Biochemist: The target is a SnoaL-like domain-containing protein from Actinomycetes, and the binder is a nanobody.

Target: MTDALVIEQYYAILDSGRIDDAVALLDEQIQFAIVLPGTVRRGHSRADMLSYLRGRPPVDRRHVLLRTSRAGDVQFAYGSVVENETKTTGYFLAAMHLDADGGIDAYEVSFDTEFSILSKELAHDTRD

Starting nanobody: QVQLVESGGGLVQPGGSLRLSCAASGRDFEKLDMNWVRQPPGKGLEWVSGIKAEDGSTTYADSVEGRFTIIRDNDKKMVYLQMTSLKTEDTAVYYCARTDGPFNFVIYEGQGTQVTVSS

What does the site look like?

Structural biologist: It includes target strand residues such as L36, R41, R61, H63 and F111, and a helix running into the R56 to V59 loop. The nanobody's framework residues L45 and W47 meet that helix and loop, while its CDR3 loop reaches across the strands. Numbering is sequential along each chain, not by an antibody scheme. All structures and outcomes here are predictions, with no experiment behind them.

Biochemist: What does V106Q do in the nanobody's CDR3?

Structural biologist: It is predicted to destabilize the complex greatly. Valine packs against target P57, whereas the glutamine variant cannot be placed reliably. A polar amide probably suits that nonpolar ring poorly.

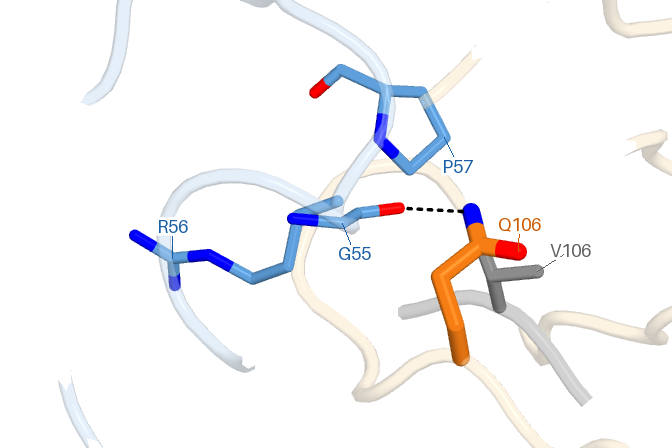
V106Q near target G55, R56 and P57, with the old side chain gray, the new one orange and target residues blue. Here and below, any dashes link polar atoms that lie close in one sampled model; the discussion ignores those that don't recur across predictions.

Biochemist: And N104Q, in the same loop?

Structural biologist: It is inferior by the score. Asparagine only grazes target residues including P57, V59 and R61. Glutamine keeps the amide but adds a methylene, and the pose becomes uncertain, so perhaps the extra length is hard to accommodate.

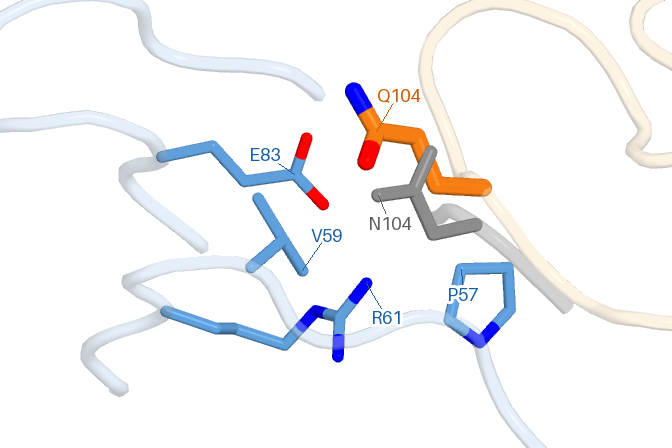
N104Q with target P57, V59, R61 and E83.

Biochemist: How does F103P fare?

Structural biologist: It is predicted to be neutral, so the starting design remains the current lead. Phenylalanine lies against target P37, V81, G90 and F111 through T113. Proline keeps just the F111 packing and the backbone hydrogen bond to target R61. Binder W47 also loses target G55, and binder P102 loses target T113. The contacts don't explain why this costs so little.

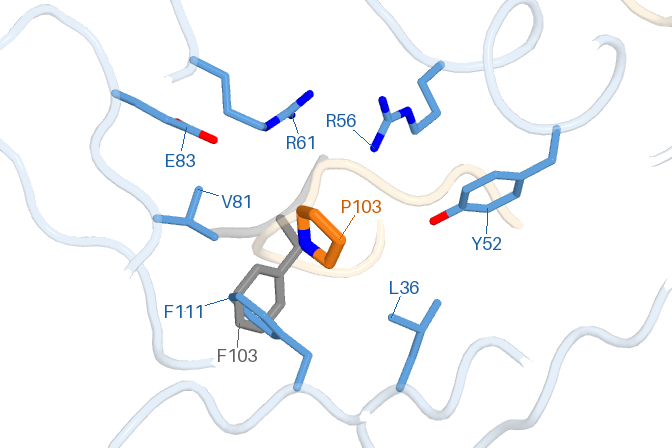
F103P with target R61, V81 and F111.

Biochemist: What about V106Y?

Structural biologist: It underperforms badly in silico. Valine's fit against target P57 gives way to an unresolved binding mode. Aromatic rings often stack on proline, but this one may be too bulky for the space.

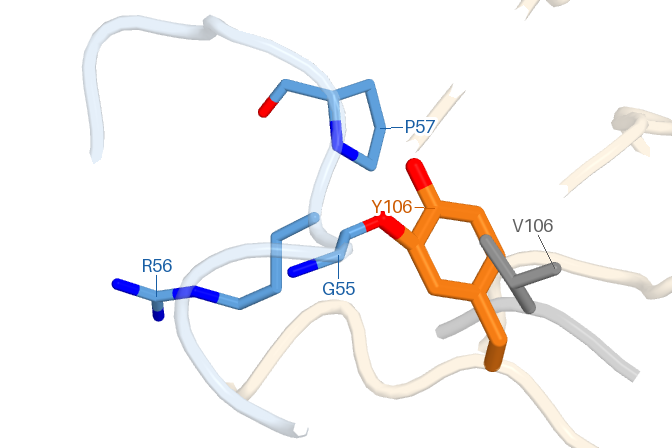
V106Y beside target G55, R56 and P57.

Biochemist: What happens with N35A, just after the first CDR loop?

Structural biologist: It is predicted to be strongly deleterious. Asparagine makes only glancing contact with target P57, yet the alanine variant has no dependable pose. That contact hardly accounts for the loss; the asparagine may support the nanobody's own structure.

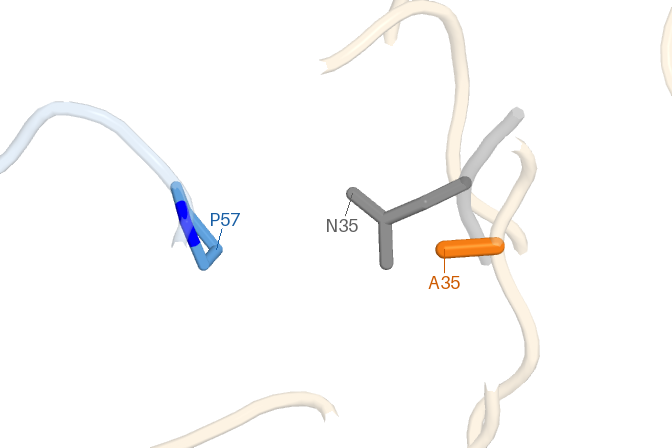
N35A and target P57.

Biochemist: And T99L, at the base of CDR3?

Structural biologist: It is far inferior by the score. Threonine just brushes target P57, and with leucine no convincing complex emerges. A larger side chain without the hydroxyl might disturb the loop's shape.

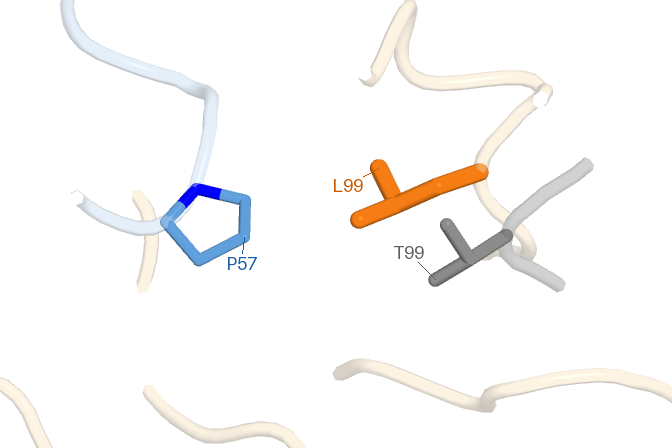
T99L and target P57.

Biochemist: What does Y108D do at the loop's other end?

Structural biologist: It is expected to reduce affinity. Tyrosine sits at the edge of contact with target R41. Aspartate could in principle pair with that arginine, but the variant's placement is too uncertain to support such a bond.

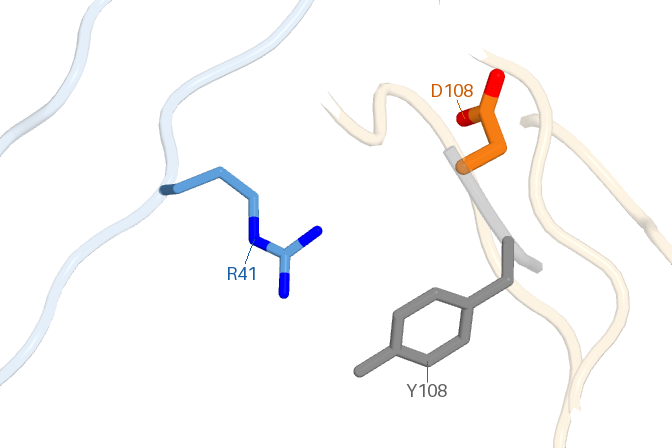
Y108D near target R41.

Biochemist: How about F105D?

Structural biologist: It outperforms the starting design in silico and becomes the current lead. Phenylalanine rests on target L36 and P37. Aspartate keeps the L36 contact and forms a salt bridge with target R41. The charge pairing seems to outweigh the lost packing, including that of binder F103 against target D112.

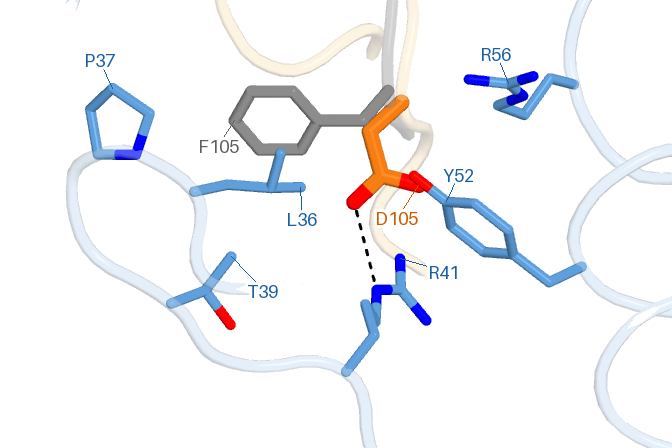
F105D with target L36, P37 and R41.

Biochemist: With D105 carried forward, what does P102N do?

Structural biologist: It is level by the score and is not kept. Either residue packs against target T113, although with asparagine, binder F103 loses target V81 and G90. Proline's rigid ring appears dispensable here.

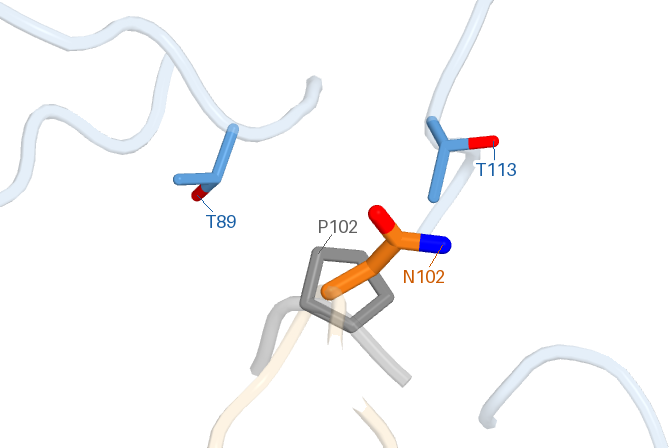
P102N beside target T89 and T113.

Biochemist: And D105S?

Structural biologist: It is predicted to destabilize the complex. Serine hydrogen-bonds to target Y52, and binder I107 gains packing against target T39, but the salt bridge to target R41 and the contact with target L36 disappear. A neutral hydroxyl apparently cannot replace the carboxylate.

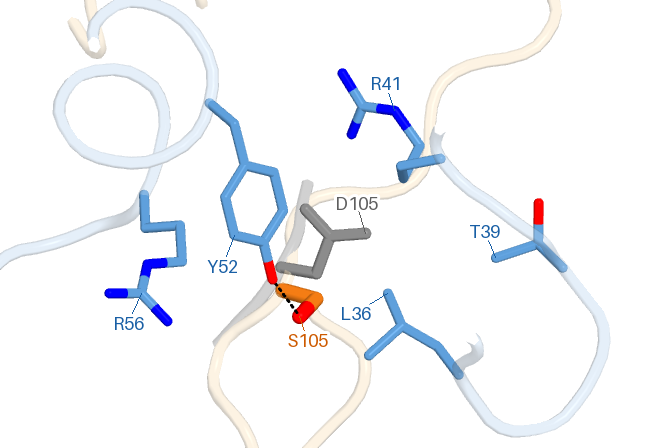
D105S with target L36, T39, R41 and Y52.

Biochemist: What about D105R?

Structural biologist: It is expected to reduce affinity sharply. The acid that pairs with target R41 becomes a positive residue, and no trustworthy pose remains. Charge repulsion is a likely cause, perhaps with crowding.

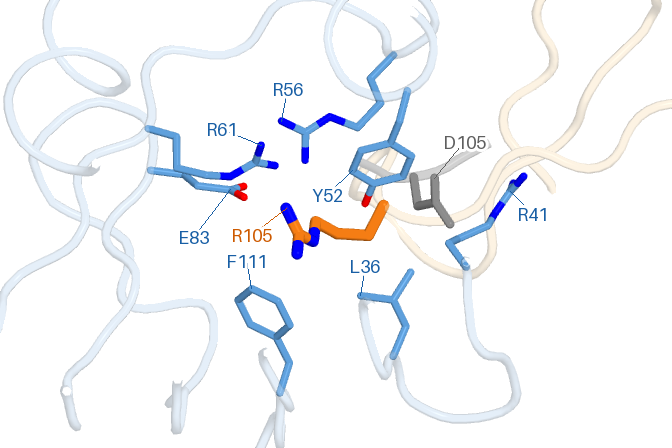
D105R laid onto the earlier design's pose, with target L36, R41, R56 and R61.

Biochemist: How does V106F fare?

Structural biologist: It is far inferior by the score. In the current lead, valine touches target P57 while its backbone hydrogen-bonds to target R41. Phenylalanine leaves the docking uncertain, as tyrosine does, which points to ring bulk more than tyrosine's hydroxyl.

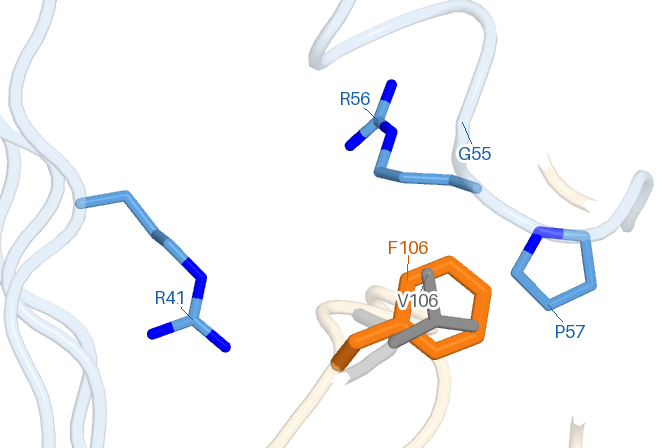
V106F with target R41, G55, R56 and P57.

Biochemist: What does F103Y do?

Structural biologist: It is predicted to be beneficial and joins D105 in the current lead. Tyrosine hydrogen-bonds to target H63, and its backbone now bonds to target R56 as well as R61. On the target, it keeps packing against L36, V81 and F111, gains I34 and R61, and leaves P37, T89, G90 and T113. Binder N104 loses its contact with target V59. The hydroxyl plausibly anchors the ring in a mostly nonpolar pocket that offers a polar partner.

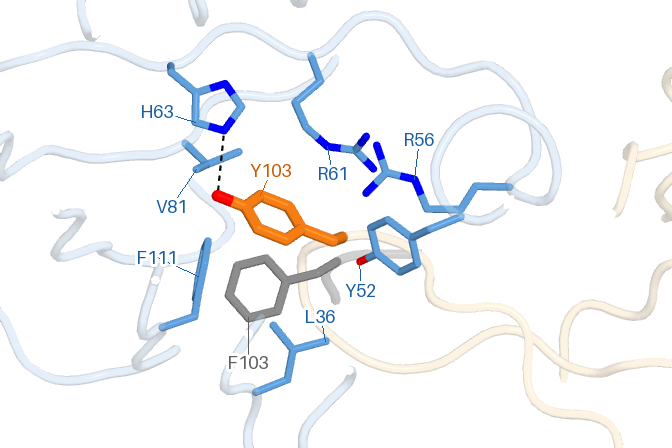
F103Y among target L36, R56, R61, H63, V81 and F111.

Biochemist: And P102A, next door?

Structural biologist: It is expected to enhance affinity, making P102A/F103Y/F105D the current lead. Proline at this stage contacts target T89, F111 and T113, whereas alanine sits against target P37 and F111. Binder N104 also gains a hydrogen bond to the backbone of target P57. A small, less constrained residue may let the loop settle more closely.

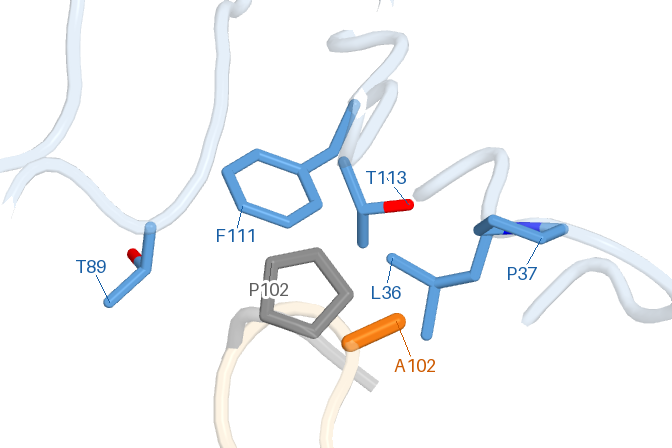
P102A with target P37, T89, F111 and T113.

Biochemist: What about V106L?

Structural biologist: It is predicted to be neutral, so valine stays. Leucine preserves both the backbone bond to target R41 and the packing against target P57. Binder D105 gains a hydrogen bond to target Y52, while binder N104 loses its packing with target P57. A somewhat longer aliphatic side chain seems to fit.

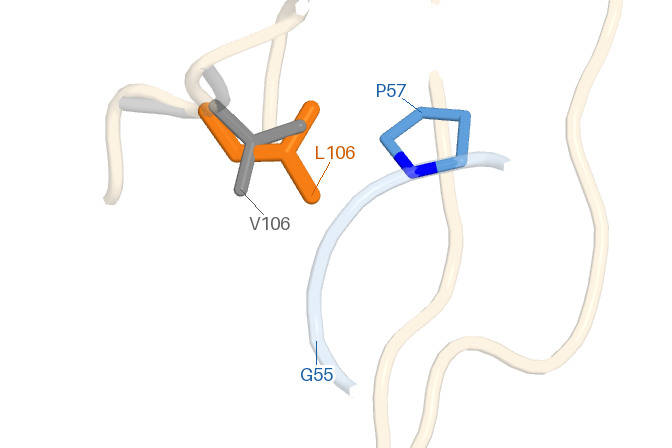
V106L beside target G55 and P57.

Biochemist: And V106F, now in this background?

Structural biologist: It again underperforms badly in silico. Valine's contacts with target R41 and P57 give way to a complex that cannot be modelled with confidence. The nearby substitutions apparently make no room for a ring.

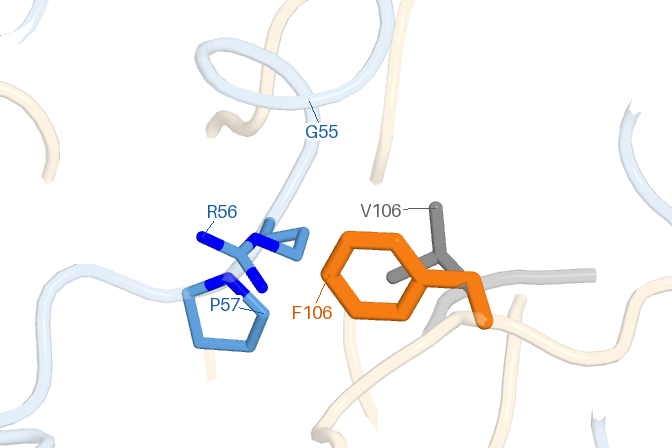
V106F near target G55, R56 and P57.

Biochemist: Which design is best overall?

Structural biologist: P102A/F103Y/F105D is far superior to the starting design by the score, though confidence in its predicted interface is only moderate.

Its sequence: QVQLVESGGGLVQPGGSLRLSCAASGRDFEKLDMNWVRQPPGKGLEWVSGIKAEDGSTTYADSVEGRFTIIRDNDKKMVYLQMTSLKTEDTAVYYCARTDGAYNDVIYEGQGTQVTVSS

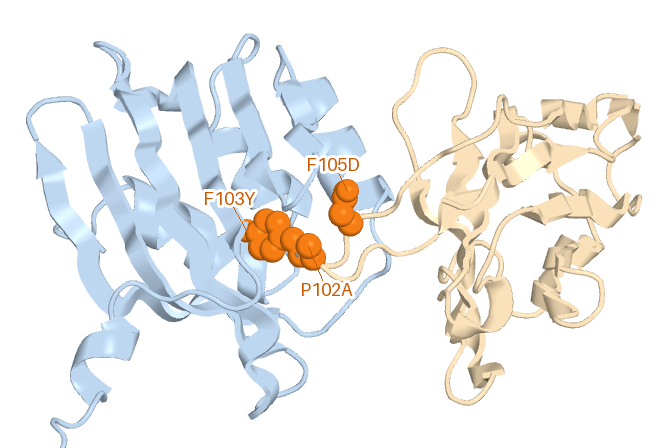
The whole final complex, with the target pale blue, the binder pale orange and the P102A/F103Y/F105D side chains as orange spheres.

Biochemist: So what does this target want from a binder?

Structural biologist: The predictions favor an interface carried by binder positions 102 to 106. That means a small alanine at 102 against target P37 and F111, tyrosine at 103 to pack in the pocket and bond to target H63, and aspartate at 105 to pair with target R41. Against target P57, they favor asparagine at 104 and an aliphatic valine or leucine at 106. In the framework, binder L45 and W47 keep backbone bonds to target S51 and R54, and W47 packs along target G55 to P58, though no variant tests either.

The predictions disfavor glutamine or aromatic rings at binder position 106, serine and especially arginine in place of D105, and the longer amide at 104. They also argue for retaining binder N35, T99 and Y108, whose slight contact with the target does not make them safe to replace.